Client: My target is archaeal ribonuclease P protein component 2, or possibly one domain of it, part of the enzyme that trims precursor tRNA.

Its sequence is: MSIAPTLRPNKRYIAFKVNIEGPIKTQEAVKTILREATGFFGENTASRFGLWLTEFDEEKKQGILSCNRKYKGEAVAALTLIGSVGGSDASFQVLGVSGTIKALKRKFLKDGSNMSAL

My starting design is a 73-residue minibinder: SAEEELEEAIRIFDELVAEGEKDVEAYYELIGILYRYVEEFPDSQLKEASKLARKLQDVIAEIEAEQEAAASQ

Where does it sit on the target?

Consultant: The binder's second and third helices lie across a site made of target helices, strands and loops. It includes hydrophobic residues such as L34 and W52, the basic K11, R35 and R48, and the acidic E43. All structures and effects on binding here are computed predictions, not measurements.

Client: Each round starts from the best design so far, the baseline. What happens with the binder mutations A26->P and I31->M?

Consultant: The pair ranks far higher and becomes the baseline. Both lie in helix 2, where position 26 has no stable target contact before or after. I31 rests against target S47, whereas M31 meets target G50. Binder L34 also gains contact with target W52, while binder A61 loses a backbone hydrogen bond to target N10. Flexible methionine may fit this surface better, but the two mutations' contributions cannot be separated.

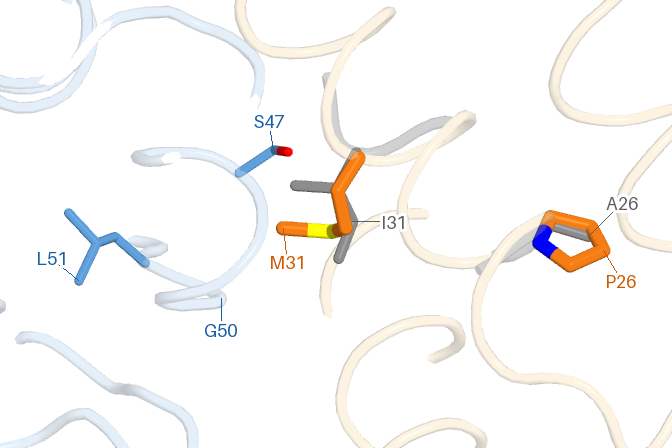
I31->M and A26->P with target S47, G50 and L51, showing old side chains in gray, new ones in orange and target residues in blue. The close-ups each come from a single predicted structure, whose polar contacts are dashed; the text goes by what most predictions agree on, which may be fewer bonds.

Client: What about E25->A, also in helix 2?

Consultant: It is predicted to bind far worse, so E25 stays. The glutamate forms a salt bridge with target R48, which short, neutral alanine cannot replace. Binder Y35 also loses contact with target W52. Binder A61 regains its bond to target N10, apparently too little to compensate.

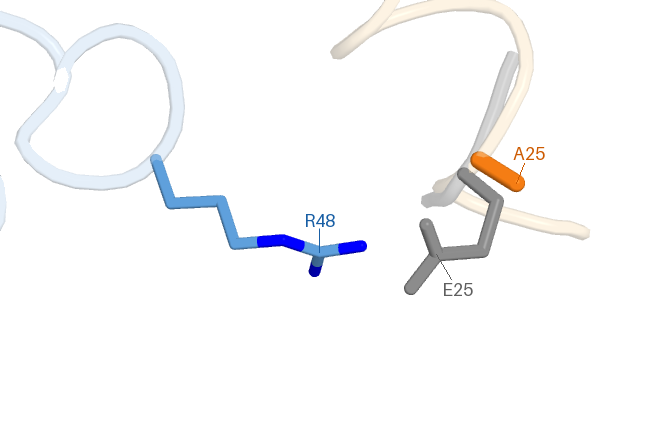
E25->A beside target R48.

Client: How does L46->W in helix 3 fare?

Consultant: It ranks lower and is dropped. Leucine lies against target Q27 and K31. Tryptophan keeps both, reaches target V30 and W52, and hydrogen-bonds to Q27. However, binder L34 and Y35 lose contact with W52, and binder F41 loses its backbone bond to K31. The bulky ring seems to gain its contacts at its neighbors' expense.

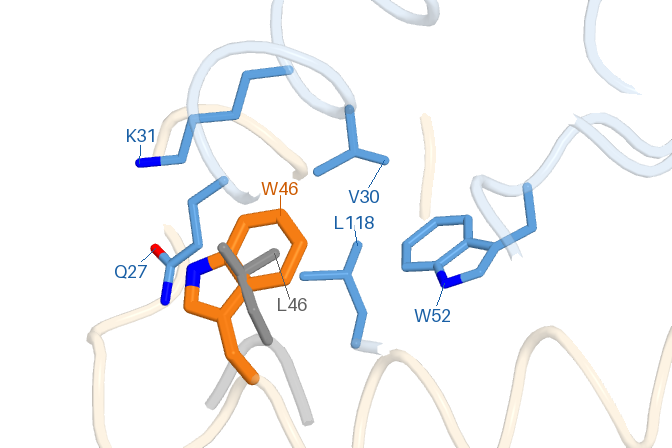
L46->W among target Q27, V30, K31, W52 and L118.

Client: And E39->R in helix 2?

Consultant: The calculation strongly disfavors it, and E39 is kept. Either side chain lies against target R35, but only glutamate forms a salt bridge with it. Arginine puts one positive charge beside another, probably turning attraction into repulsion.

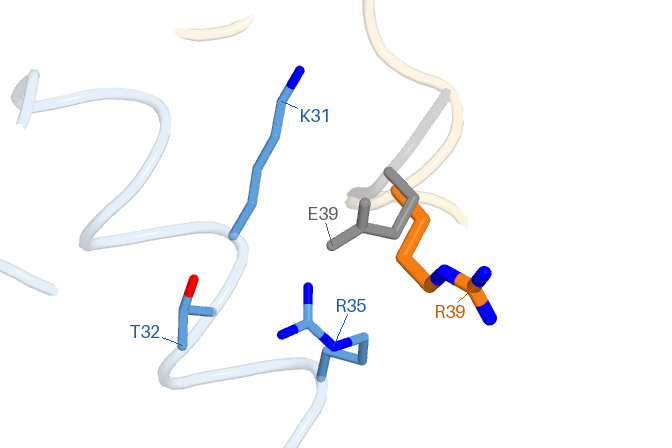
E39->R with target K31, T32 and R35.

Client: What does S50->T do in helix 3?

Consultant: It is predicted to weaken binding, so serine remains. Threonine preserves serine's hydrogen bond and packing with target W52 but loses contact with target L118. Elsewhere, binder R54 gains a bond to the backbone of target T54. The added methyl group may fit awkwardly here, even with the hydroxyl still satisfied.

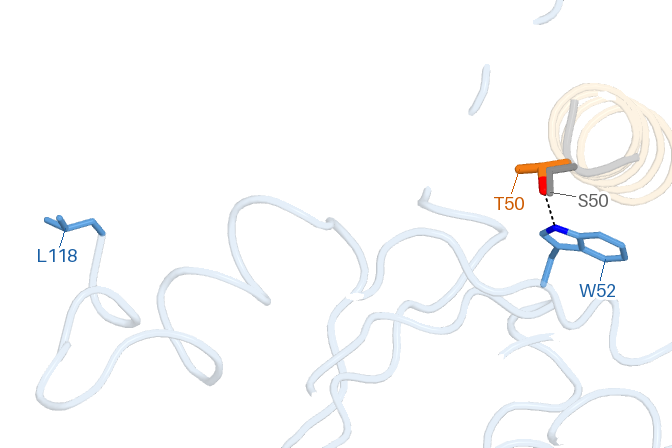
S50->T with target W52 and L118.

Client: Suppose a round combines Y35->K and S50->Q.

Consultant: That ranks far lower, leaving the baseline unchanged. In the baseline, Y35 of helix 2 nestles among target L34, A46, S47 and W52 and hydrogen-bonds to the backbone of target L51, while binder S50 bonds to W52. The variant cannot be placed reliably on the target, so its contacts are unknown. Putting a charge where the ring sits could be costly, as could lengthening residue 50.

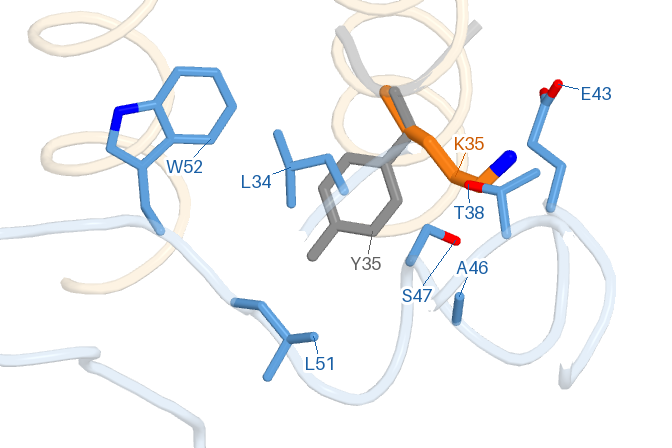
Y35->K laid onto the earlier design's pose, with target residues including L34, S47, L51 and W52.

Client: What comes of M31->K?

Consultant: Predicted binding is far worse, and methionine stays. M31 lies against target G50, and the lysine variant again has no trustworthy bound arrangement. Since glycine has no side chain, methionine approaches the target's backbone closely. A lysine there might have to shed water without finding a compensating charge.

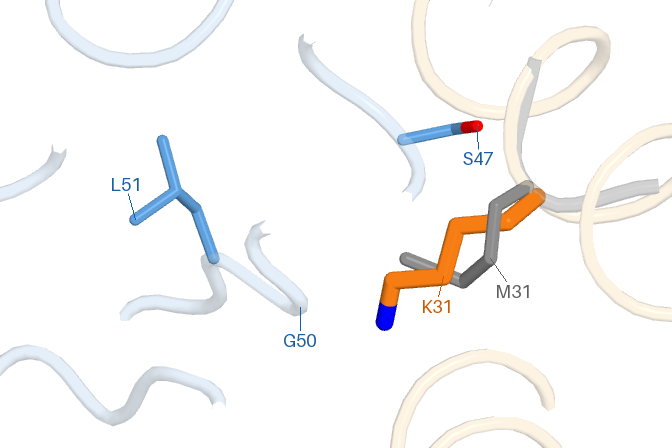
M31->K with target S47, G50 and L51.

Client: How about R54->F in helix 3?

Consultant: This one is favored by the calculation and joins the baseline. Arginine hydrogen-bonds to the backbone of target L118. Phenylalanine instead settles against target W52 and T54, and binder Q57 gains a hydrogen bond to target K11. An aromatic ring plausibly suits the tryptophan's surface, and removing a positive charge may also help at so basic a site.

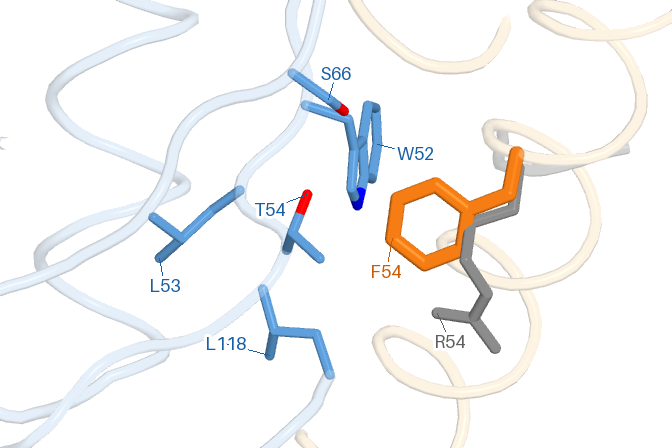
R54->F with target W52, L53, T54, S66 and L118.

Client: Back at position 39, what does E39->L give?

Consultant: It ranks lower than the new baseline and is set aside. Leucine touches target K31 as well as R35, but the salt bridge is gone. Hydrophobic contact with these long basic side chains appears to be worth less than pairing with the arginine's charge.

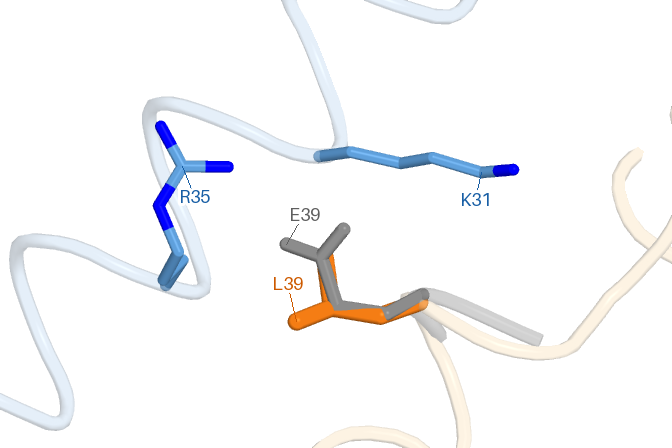
E39->L beside target K31 and R35.

Client: And E39->P, D43->Q and A61->G together?

Consultant: The trio is predicted to bind worse, so none is carried forward. P39 makes a backbone hydrogen bond to target K31 but gives up the packing and salt bridge with target R35. In helix 3, Q43 only grazes target Q27, which D43 rests against, and G61 trades alanine's packing against target N10 for a backbone bond to it. The lost salt bridge fits the earlier rounds, though proline and glycine can also destabilize helices, and no single cause is isolated.

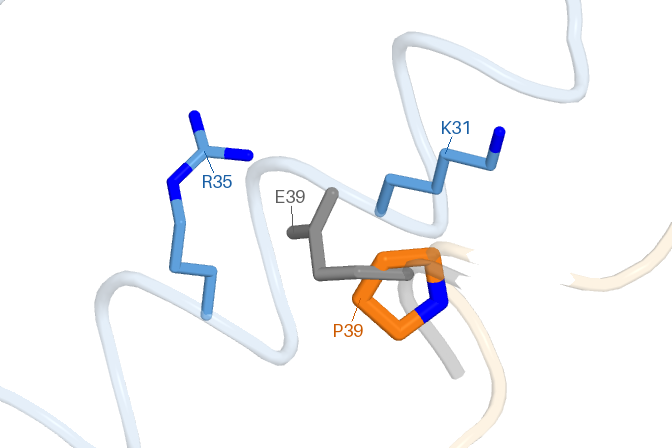
E39->P with target K31 and R35.

Client: What happens with Y35->H alone?

Consultant: It is strongly disfavored by the calculation, and tyrosine stays. Histidine retains the contacts with target L34 and W52 and even the bond to the backbone of target L51, but it no longer touches target A46 or S47. Binder M31, which reaches S47 in this baseline, also loses that contact, while binder Y28 gains a bond to target N68. The smaller, more polar ring probably fills the space less well.

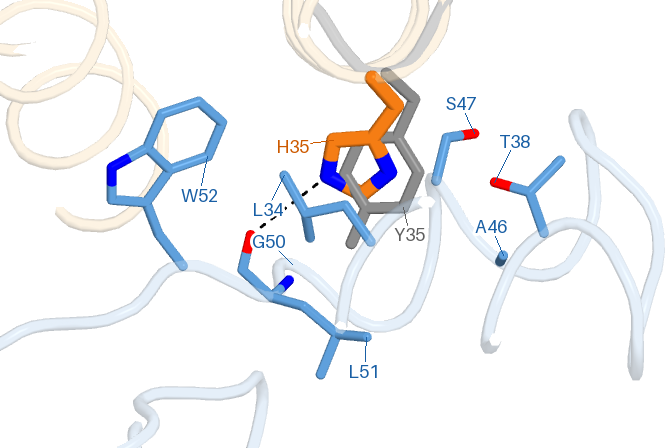
Y35->H among target residues including L34, A46, S47, L51 and W52.

Client: What of L46->I with Q57->G, both in helix 3?

Consultant: Together they rank lower, and the baseline stands. Isoleucine keeps leucine's contact with target Q27 but loses target V30. Binder Q57 hydrogen-bonds to target K11, S66 and the backbone at G50, whereas glycine only brushes K11. Losing that network is a plausible cost, but the change at 46 may contribute too.

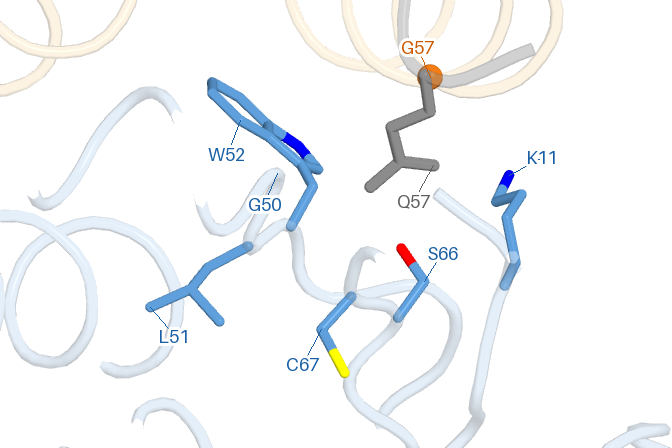
Q57->G with target residues including K11, G50 and S66.

Client: How does E29->G in helix 2 compare?

Consultant: It ranks about level with the baseline, which keeps E29. Neither residue has a lasting contact with the target, which may explain the tolerance. Binder Y28 picks up a hydrogen bond to target N68, with no evident net benefit.

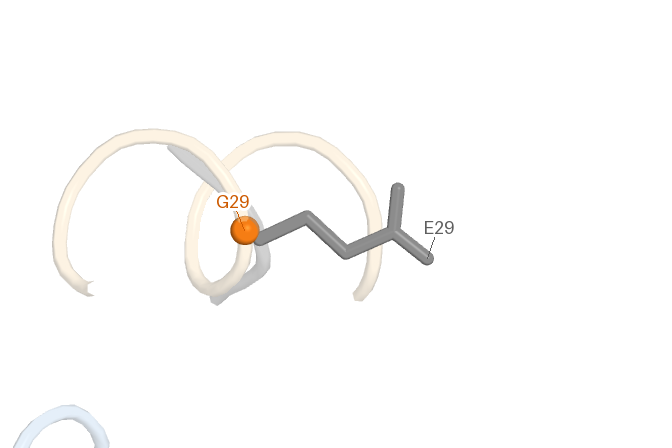
E29->G, with no target residue near enough to draw.

Client: What does E39->F do?

Consultant: The calculation disfavors it, so glutamate remains. Like leucine, phenylalanine lies along target K31 and R35 without replacing the salt bridge to R35. Even a broad aromatic surface seems unable to make up for the missing negative charge.

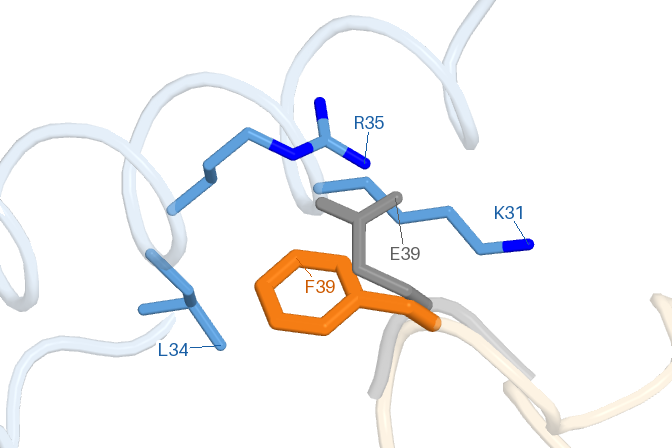
E39->F with target K31, L34 and R35.

Client: What about Y28->V, Y35->F and E68->Y in one round?

Consultant: That combination is predicted to weaken binding greatly and is discarded. In the baseline, Y28 of helix 2 leans on target R48, Y35 bonds to the backbone of target L51, and E68 of helix 3 forms a salt bridge with target R69. The mutations remove a ring, a hydroxyl and a negative charge, respectively. With no dependable placement for the variant, the blame cannot be pinned on any one of them.

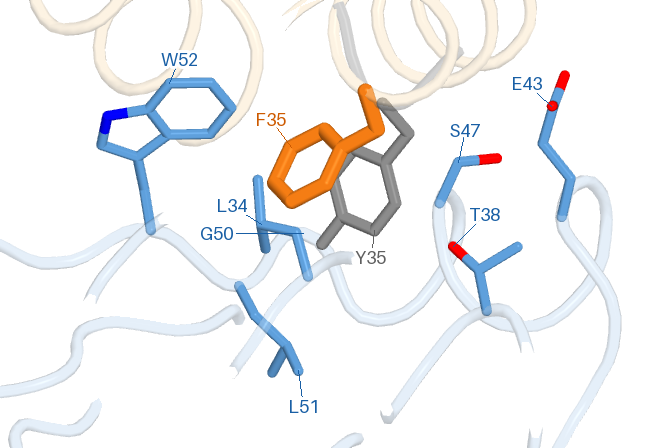
Y35->F laid onto the earlier design's pose, with target residues including L34, S47, L51 and W52.

Client: And Y28->F by itself?

Consultant: It is predicted to bind better and enters the baseline. Both rings rest on target R48, so the contacts do not explain the gain. The ring may be the useful part of this side chain, with the hydroxyl dispensable.

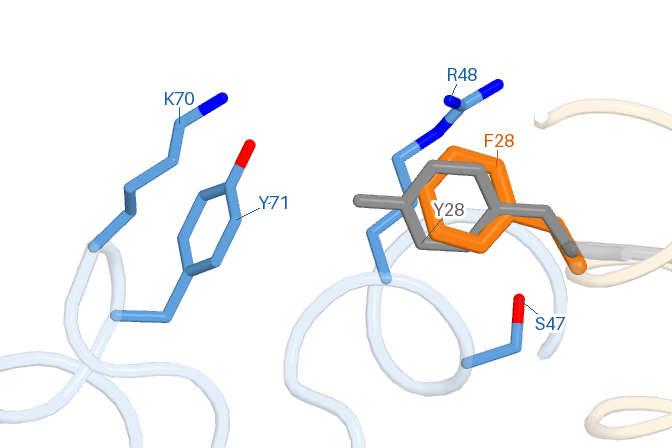
Y28->F with target S47, R48, K70 and Y71.

Client: How do V24->L, I33->V and P42->D fare together?

Consultant: They rank higher, and all three are kept. Positions 24 and 33 in helix 2 have no persistent target contact before or after. In the loop that follows, P42 has none either, and D42 only skims target Q27. The contacts offer no clear explanation. Altered packing within the binder or extra negative charge near a basic site might help, but no one mutation can be credited.

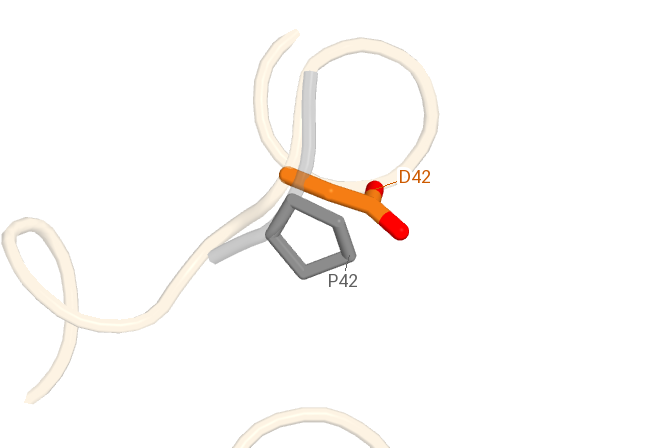
P42->D, with no target residue near enough to draw.

Client: Which design is best overall?

Consultant: That last one, which ranks far higher than the start. It carries V24->L, A26->P, Y28->F, I31->M, I33->V, P42->D and R54->F, and its interface is predicted with confidence.

Its sequence is: SAEEELEEAIRIFDELVAEGEKDLEPYFELMGVLYRYVEEFDDSQLKEASKLAFKLQDVIAEIEAEQEAAASQ

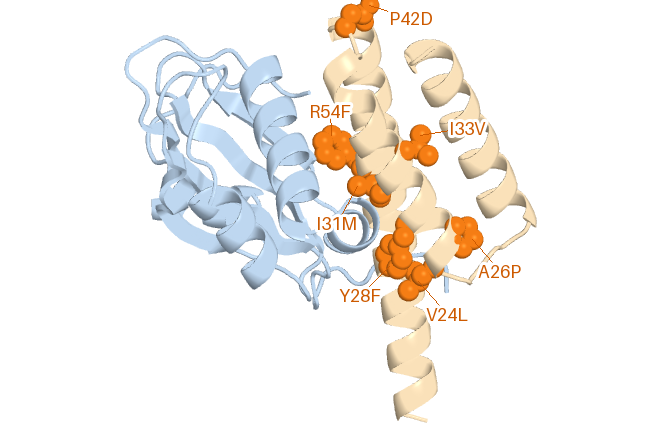
The whole final complex, with the target in pale blue, the binder in pale orange and side chains that differ from the start as orange spheres.

Client: So what does this target want from a binder?

Consultant: The predictions favor a closely fitted, uncharged center. Binder Y35 fills the space among target L34, A46, S47 and W52 while bonding to the backbone of L51, and binder M31 covers target S47 and G50. Phenylalanine is favored at binder 54, against target W52, and at binder 28, against target R48. Small serine suits position 50 and leucine suits 46. Binder Q57 supplies several hydrogen bonds, though its contribution is not isolated.

Around that center, the predictions favor glutamates facing arginines: binder E25 with target R48, and binder E39 with target R35. They argue against removing or reversing those charges, putting lysine at 31 or histidine at 35, and enlarging 46 or 50, even when the bigger side chain touches more of the target.